Designing a nanobody against a response regulatory domain

The chemical problem at this site is to cover nonpolar surface while satisfying the charged groups beside it. The target, a response regulatory domain-containing protein, presents a helix and a neighbouring loop on which hydrophobic side chains lie close to acidic ones, and a carboxylate is costly to take out of water unless it finds a new partner.

Target sequence: MPTASILVLEDEDLIRDLLTTVLEDAGFKVTAFQTADQGCDFLETHPGEVNMVVSDIRMPGKMDGYDLSMLAAERWPALPILLTSGFSGRDLVLGPNVEFLPKPWTSERLLNKVNKSLHIH

Starting nanobody: QWQLVESGGGLVQAGGSLRLSCTASGFTISTYHTGWYRQTAGNEREWVAFIFTSGSTNYADSVKGRFTISRDNAKNTVYLQMNSLKPEDTAVYYCATWRRVGGEHLIYWGQGTPVTVSS

A model of the two together, with the target as the first chain:
Amino acid sequence: MPTASILVLEDEDLIRDLLTTVLEDAGFKVTAFQTADQGCDFLETHPGEVNMVVSDIRMPGKMDGYDLSMLAAERWPALPILLTSGFSGRDLVLGPNVEFLPKPWTSERLLNKVNKSLHIH
Amino acid sequence: QWQLVESGGGLVQAGGSLRLSCTASGFTISTYHTGWYRQTAGNEREWVAFIFTSGSTNYADSVKGRFTISRDNAKNTVYLQMNSLKPEDTAVYYCATWRRVGGEHLIYWGQGTPVTVSS
């Protein structure tokens, strides 16, 4: 069974390390960056290698995580994206294959969302 | 004043068709990404179809081959053509737009148009 690969985009070091640890402990391969711009570059240069993106919304750079989610919905329509934020996302327009996980989250809630997006039980 | 107005909802028998309209006033809809969403009582809003500013489209698996999203720039309107309707398509349908301007995300939602598909 191929290991699912998750791209993590989070500018805060402690949260990025926590996300990576939780996902790796659950058996996923994780590639992580501090910015959505870096994440976008990785997706473009590694076609088909990423099975899911987990991204904070607010990050420094030319694009934030929400911008990336909309670009990816058009460019990579099968790629599931989980957006995280400290604000409620109840009024966000979420593109295809985009889910929202409000902060703070537990490992259980994060993994439930990830498994749902990857169709894993 | 900036607003989105949905129309075209109603009661239809299974197998029938409806066309929903989302008309913008106060802004040019073609410069926004536009989506259709639906919601049943007690459930989260579900994405249905999306048309990007480029004209590219995408659909939820549950509606592929049955629903078509399109845009008429002269009428400032986005349409959702719903064919081969099923009772599970019963919901309130919302249109929504998104655009980023000057570092801000501009998001507008319509008030919704109910669709009932009877068996």

All structures and binding effects here are computed, and none is measured. Numbering is sequential along each chain and follows no antibody scheme.

In the starting model, the binder's Tyr37, Phe50, Ala96, Trp98, Ile107 and Trp109 gather around Val93 of the target loop, while its Trp47, Phe50 and Asn58 meet target Pro96. CDR2 faces Ala73 and Glu74 on the target helix, and CDR3 reaches Tyr66, Asp67 and Met70 on the same helix. Each step modifies the best design so far and is compared with it.

The first step changes Phe52 to Asp in CDR2. Put simply, the binder is predicted to stick far less tightly. The phenyl ring lies against target Ala73 and Glu74, and the variant cannot be placed with confidence. Aspartate presumably gives up that packing and brings a negative charge toward the glutamate.

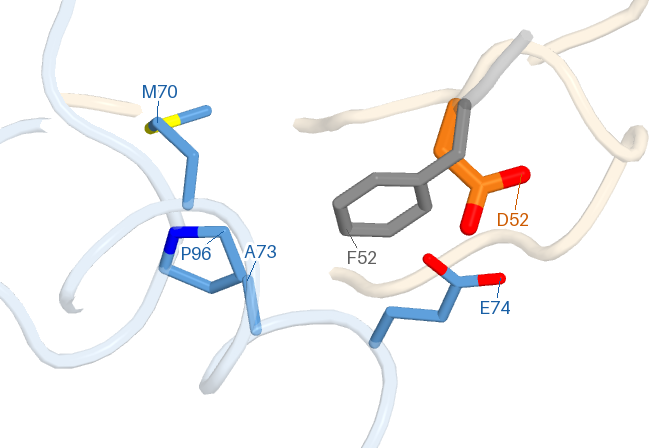
Phe52 to Asp, with the old side chain gray, the new one orange, and target Met70, Ala73, Glu74 and Pro96 blue. Throughout, dashed lines are the polar contacts of just the one model drawn; some don't hold up in repeat predictions, and the text doesn't count them.

The Ala96 to Asp variant is assessed next, and its computed binding is far weaker than that of the starting design. This CDR3 methyl group touches target Val93. No reliable pose emerges for the aspartate, but burying a carboxylate against a valine is likely to be expensive.

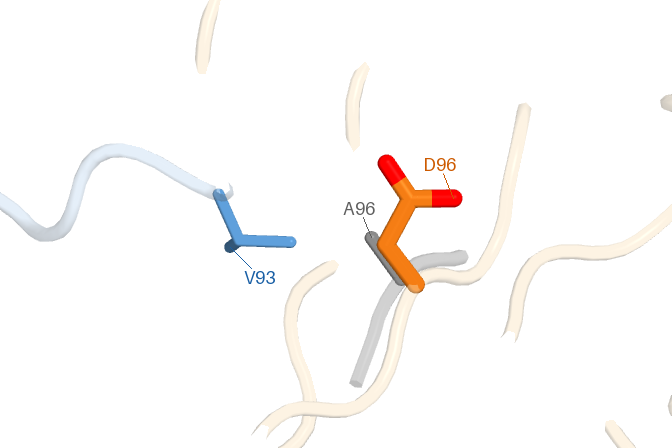
Ala96 to Asp, beside target Val93.

With Phe50 to Leu and Asn58 to Asp in place in CDR2, the binder is predicted to underperform by a wide margin. Phe50 spans target Met70, Val93 and Pro96, and Asn58 also rests on that proline. The variant's position is uncertain, and either the smaller hydrophobe or the new charge could be responsible.

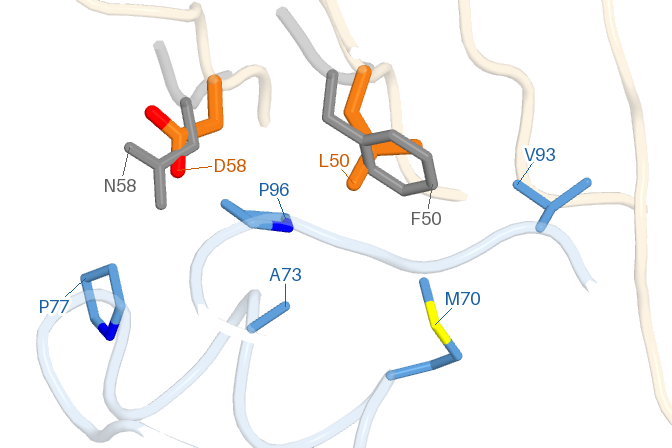
Phe50 to Leu and Asn58 to Asp, near target Met70, Val93 and Pro96.

Introducing Phe52 to Tyr and Arg100 to Thr greatly lowers the predicted affinity. Arg100, in CDR3, makes a salt bridge with target Asp67 and a hydrogen bond to the backbone of target Lys62. Threonine has neither the charge nor the reach, while tyrosine adds a hydroxyl to the ring at 52. Without a dependable pose, the two effects stay entangled.

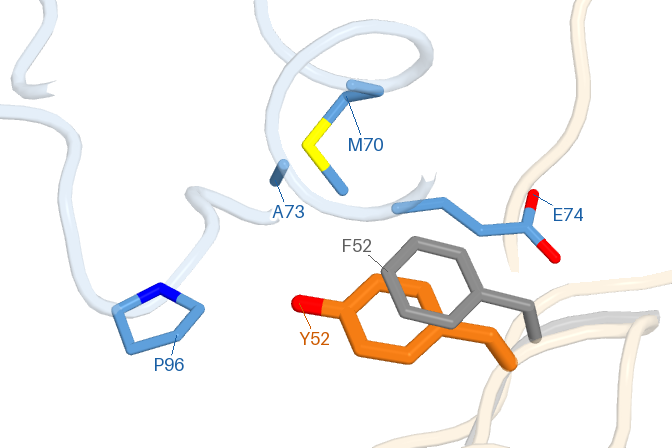
Phe52 to Tyr, with target Met70, Ala73, Glu74 and Pro96.

Carrying Phe52 to Met and Trp98 to Tyr, the design is expected to be a much weaker binder. Trp98, in CDR3, covers target Tyr66, Met70 and Val93, so two aromatic contacts change at once, one to a flexible chain and one to a smaller ring. The model finds no convincing placement, and this step alone cannot divide the blame.

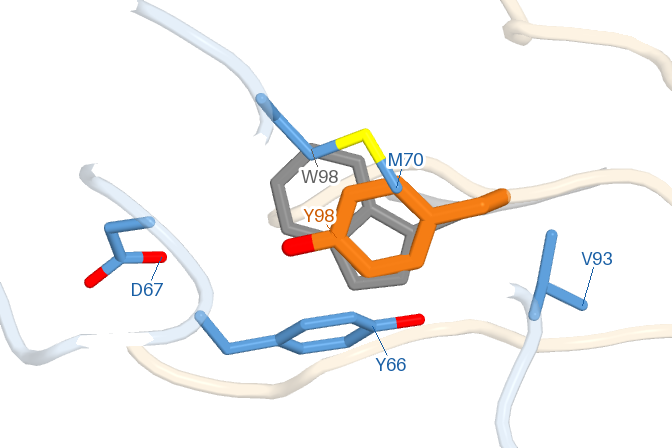
Trp98 to Tyr, with target Tyr66, Asp67, Met70 and Val93.

With Phe52 to Gln and Arg100 to Gln, the computed affinity falls steeply. The complex is poorly defined, but glutamine can supply neither a flat nonpolar face for target Ala73 nor a positive charge for target Asp67. The starting design remains the best so far.

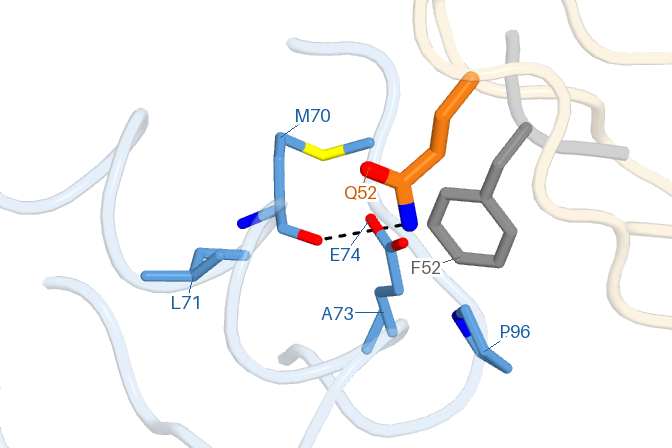
Phe52 to Gln, near target Met70, Ala73 and Glu74.

Changing Ile107 to Phe in CDR3 makes the binder stick more tightly in the prediction, and this becomes the best design so far. Both side chains contact target Tyr66, Leu92 and Val93, so the ring probably fills the same space more fully. Elsewhere, binder His33 now meets target Met70, and binder Arg100 loses its hydrogen bond to the target Lys62 backbone.

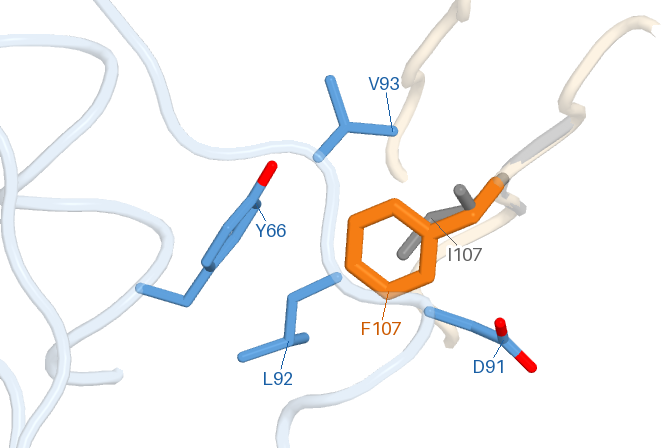
Ile107 to Phe, with target Tyr66, Asp91, Leu92 and Val93.

Next comes Ser54 to Leu with Ser56 to Asn, a variant modelled to bind less strongly than the best design so far. Both CDR2 serines hydrogen bond to target Glu74. Asn56 keeps such a bond and lies against the glutamate, but Leu54 only grazes it. The missing hydroxyl at 54 is the likelier cause, though neither replacement is tried alone.

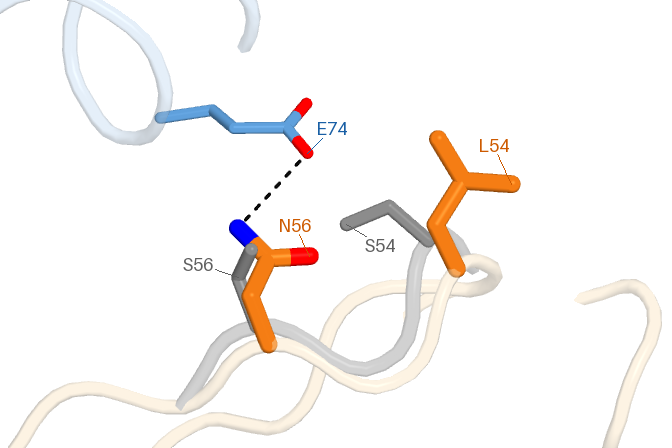
Ser54 to Leu and Ser56 to Asn, around target Glu74.

With His33 to Leu in CDR1 and Phe52 to His in place, the binder falls far short in predicted binding. His33 touches target Met70, and Phe52 by now reaches target Pro96 as well as Ala73 and Glu74. A smaller, more polar ring may serve that patch poorly, but there is no trustworthy pose, and the leucine may contribute.

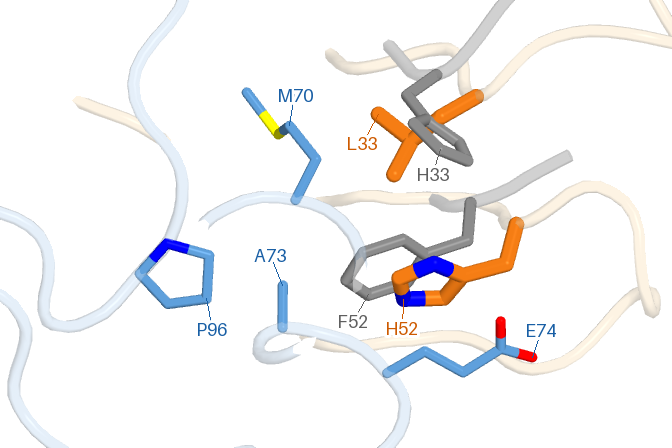
His33 to Leu and Phe52 to His, with target Met70, Ala73, Glu74 and Pro96.

Introducing His33 to Ala keeps the predicted affinity about the same, and His33 stays. The contact with target Met70 disappears, as does the packing of binder Phe52 and Asn58 on target Pro96 and of binder Arg100 on target Asp67. In exchange, binder Asn58 hydrogen bonds to the target Ala73 backbone, binder Glu104 forms a salt bridge with target Arg58, and binder His105 leans on target Asp64. These shifts seem to cancel.

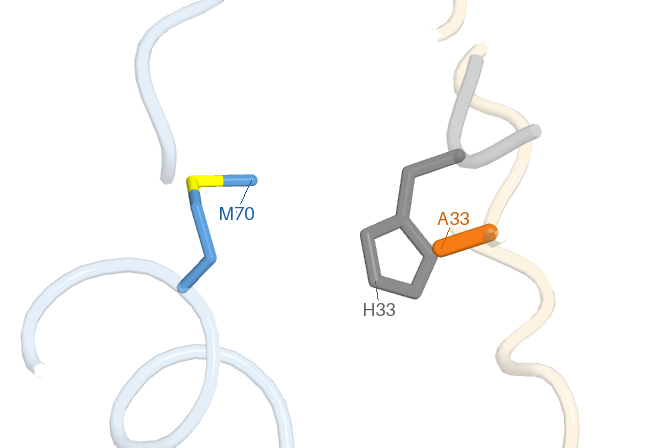
His33 to Ala, beside target Met70.

Carrying Phe52 to Asn and Phe107 to Val, the design is computed to be a far weaker binder. It gives up one ring against target Ala73, Glu74 and Pro96 and another against target Tyr66, Leu92 and Val93. No clear binding mode remains, plausibly because the shorter side chains cover too little.

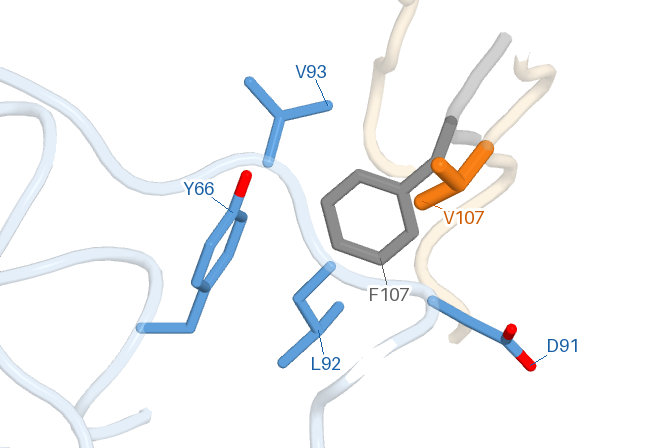
Phe107 to Val, with target Tyr66, Leu92 and Val93.

With Phe52 to Lys and Phe107 to His, the expected affinity drops sharply. Lysine could in principle pair with target Glu74, and histidine keeps a ring for target Tyr66, but the pose is too uncertain to show either. Both replacements put polar groups where phenyl rings meet largely nonpolar surface, which may be the cost.

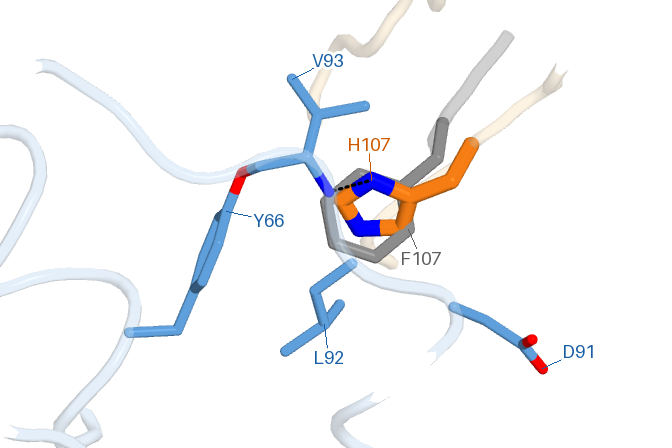
Phe107 to His, with target Tyr66, Leu92 and Val93.

The next step combines Gly102 to Arg with Phe107 to Ile. In short, the modelled binder sticks less tightly. Neither residue at CDR3 position 102 makes a lasting target contact. Ile107 touches target Tyr66 and Leu92 but here misses Val93, and binder Ser56 loses its hydrogen bond to target Glu74. This fits the earlier preference for phenylalanine, although an effect of the arginine cannot be excluded.

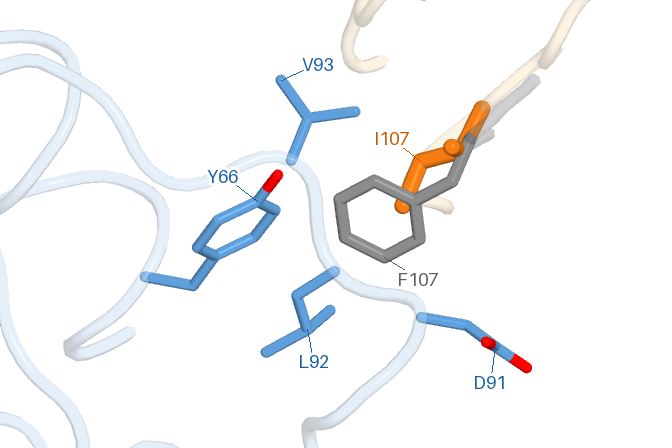
Phe107 to Ile, with target Tyr66, Leu92 and Val93.

When Phe107 to Tyr is assessed, the variant is predicted to bind about as strongly as the best design so far, which keeps Phe107. Tyrosine retains target Leu92 and Val93 and trades Tyr66 for Asp91, while binder Arg100 regains its bond to the target Lys62 backbone. The hydroxyl appears to be tolerated without clear benefit.

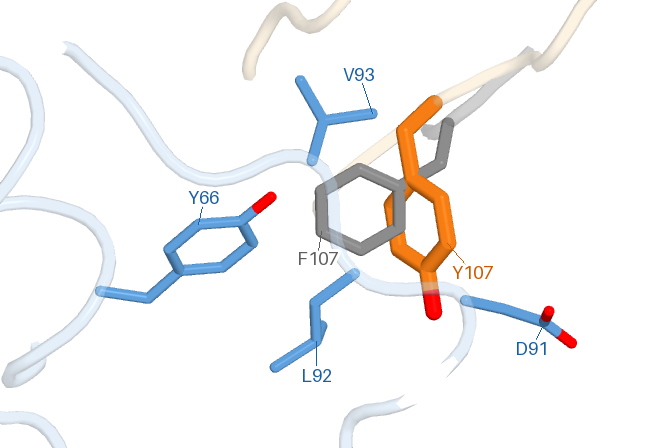
Phe107 to Tyr, with target Tyr66, Asp91, Leu92 and Val93.

With Ser54 to Asn and Phe107 to Trp in place, the binder heavily underperforms in the prediction. The indole may be too bulky for the space by target Tyr66, Leu92 and Val93, or asparagine may upset the hydrogen bond to target Glu74. There is no reliable structure to decide between them.

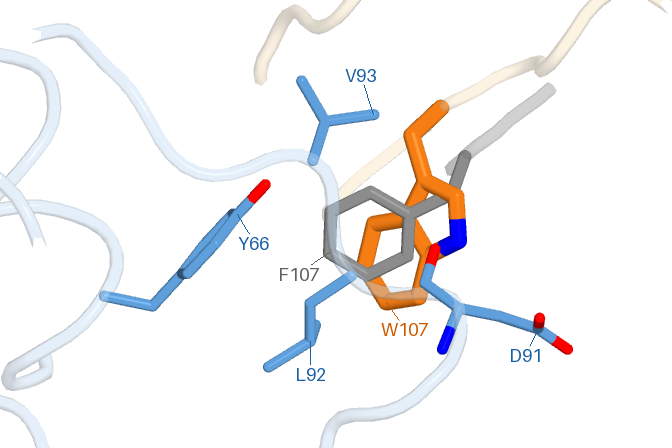
Phe107 to Trp, with target Tyr66, Leu92 and Val93.

Introducing Phe52 to Glu and Ala96 to Leu lowers the computed affinity a great deal. The variant has no well-defined position on the target. Glutamate would put like charge near target Glu74, and leucine may crowd target Val93, where alanine needs room for only a methyl group.

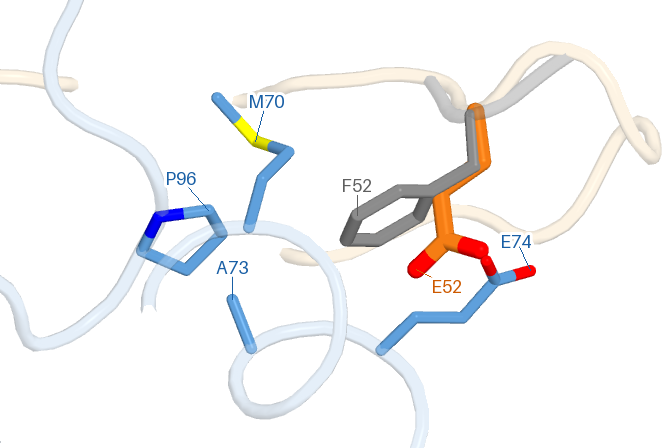
Phe52 to Glu, laid onto the earlier design's pose, with target Met70, Ala73, Glu74 and Pro96.

Carrying Ser56 to Thr and Trp98 to Tyr, the design is predicted to be a far stronger binder, and both replacements are carried forward. Thr56 keeps the hydrogen bond to target Glu74, and Tyr98 covers target Tyr66, Met70 and Val93 as tryptophan does. The unchanged partners do not explain the gain. Threonine may hold its hydroxyl more steadily, or the smaller ring may seat better, but neither is isolated. Tyr98 also appears in the much weaker variant with Met52, which suggests that losing Phe52 is the trouble there, although the backgrounds differ.

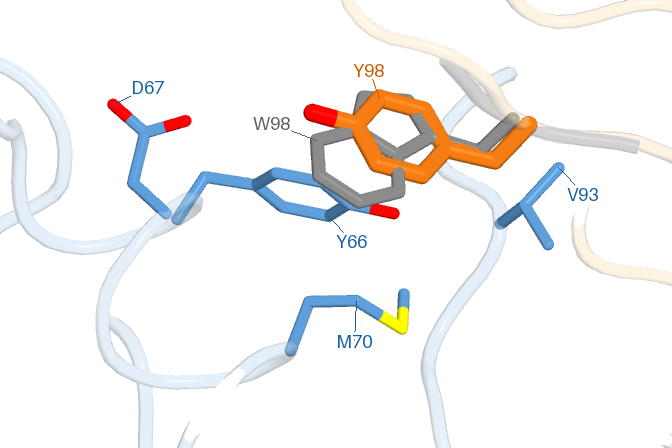
Trp98 to Tyr, with target Tyr66, Asp67, Met70 and Val93.

With Phe50 to Glu, the predicted affinity falls a long way. In the best design so far, this ring sits on target Met70, Gly95 and Pro96. Glutamate merely brushes the proline, and binder Phe52 and Asn58 lose their hold on it too, so the ring appears to support its neighbours' packing.

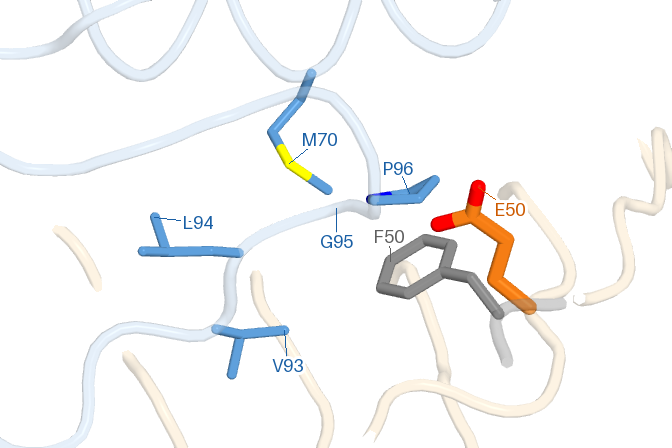
Phe50 to Glu, with target Met70, Gly95 and Pro96.

Changing Phe50 to Leu on its own is predicted to make the binder stick far less tightly. Leucine only skims target Met70, Gly95 and Pro96. Binder Phe52 comes off that proline, and binder Ala96 off target Val93. New hydrogen bonds, from binder Asn58 to the target Ala73 backbone and from binder Tyr98 to target Asp67, apparently do not compensate. Hydrophobicity alone seems insufficient without the breadth of the ring.

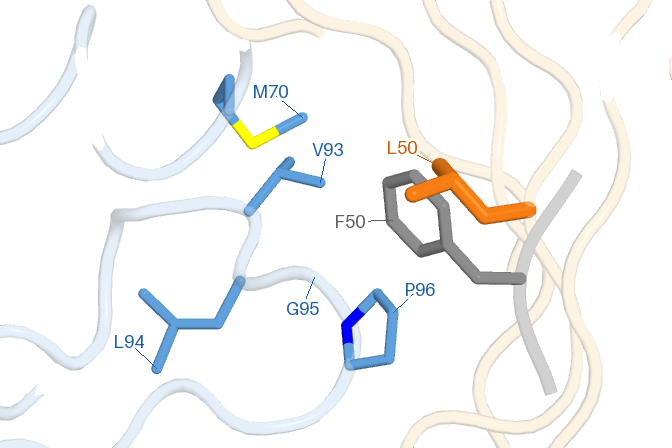
Phe50 to Leu, with target Met70, Gly95 and Pro96.

The best design overall carries Ser56 to Thr, Trp98 to Tyr and Ile107 to Phe. It is predicted to bind far better than the start, with a confidently modelled interface.

Final sequence: QWQLVESGGGLVQAGGSLRLSCTASGFTISTYHTGWYRQTAGNEREWVAFIFTSGTTNYADSVKGRFTISRDNAKNTVYLQMNSLKPEDTAVYYCATYRRVGGEHLFYWGQGTPVTVSS

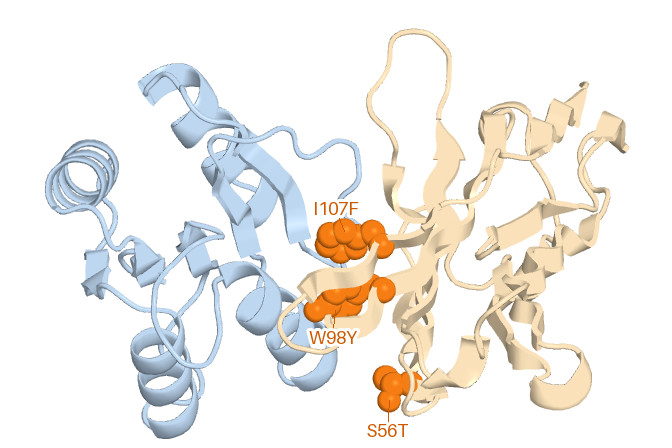
The final complex, with the target pale blue, the binder pale orange, and the side chains that differ from the start as orange spheres.

For this target, the predictions favor a binder with an aromatic core: Phe50 over target Met70, Gly95 and Pro96, Phe52 over Ala73, Glu74 and Pro96, Tyr98 over Tyr66, Met70 and Val93, and Phe or Tyr at 107 against Leu92 and Val93. A small nonpolar residue suits binder position 96, beside target Val93. Framework Tyr37, Arg45, Trp47 and Trp109 add packing and backbone hydrogen bonds along the target loop, though none is varied.

Around that core, the favored design answers the target's acids with small hydroxyl side chains at 54 and 56 for Glu74, arginine at 100 for Asp67, and histidine at 105 for Asp64. The binder's Thr56 and Tyr98 are supported as a pair, and its position 33 tolerates alanine. The predictions argue against acidic residues at binder positions 50, 52 and 96, against aliphatic substitutes for the rings at 50 and 107, and against giving up Phe52, since every variant lacking it fares far worse, although most also carry a second replacement.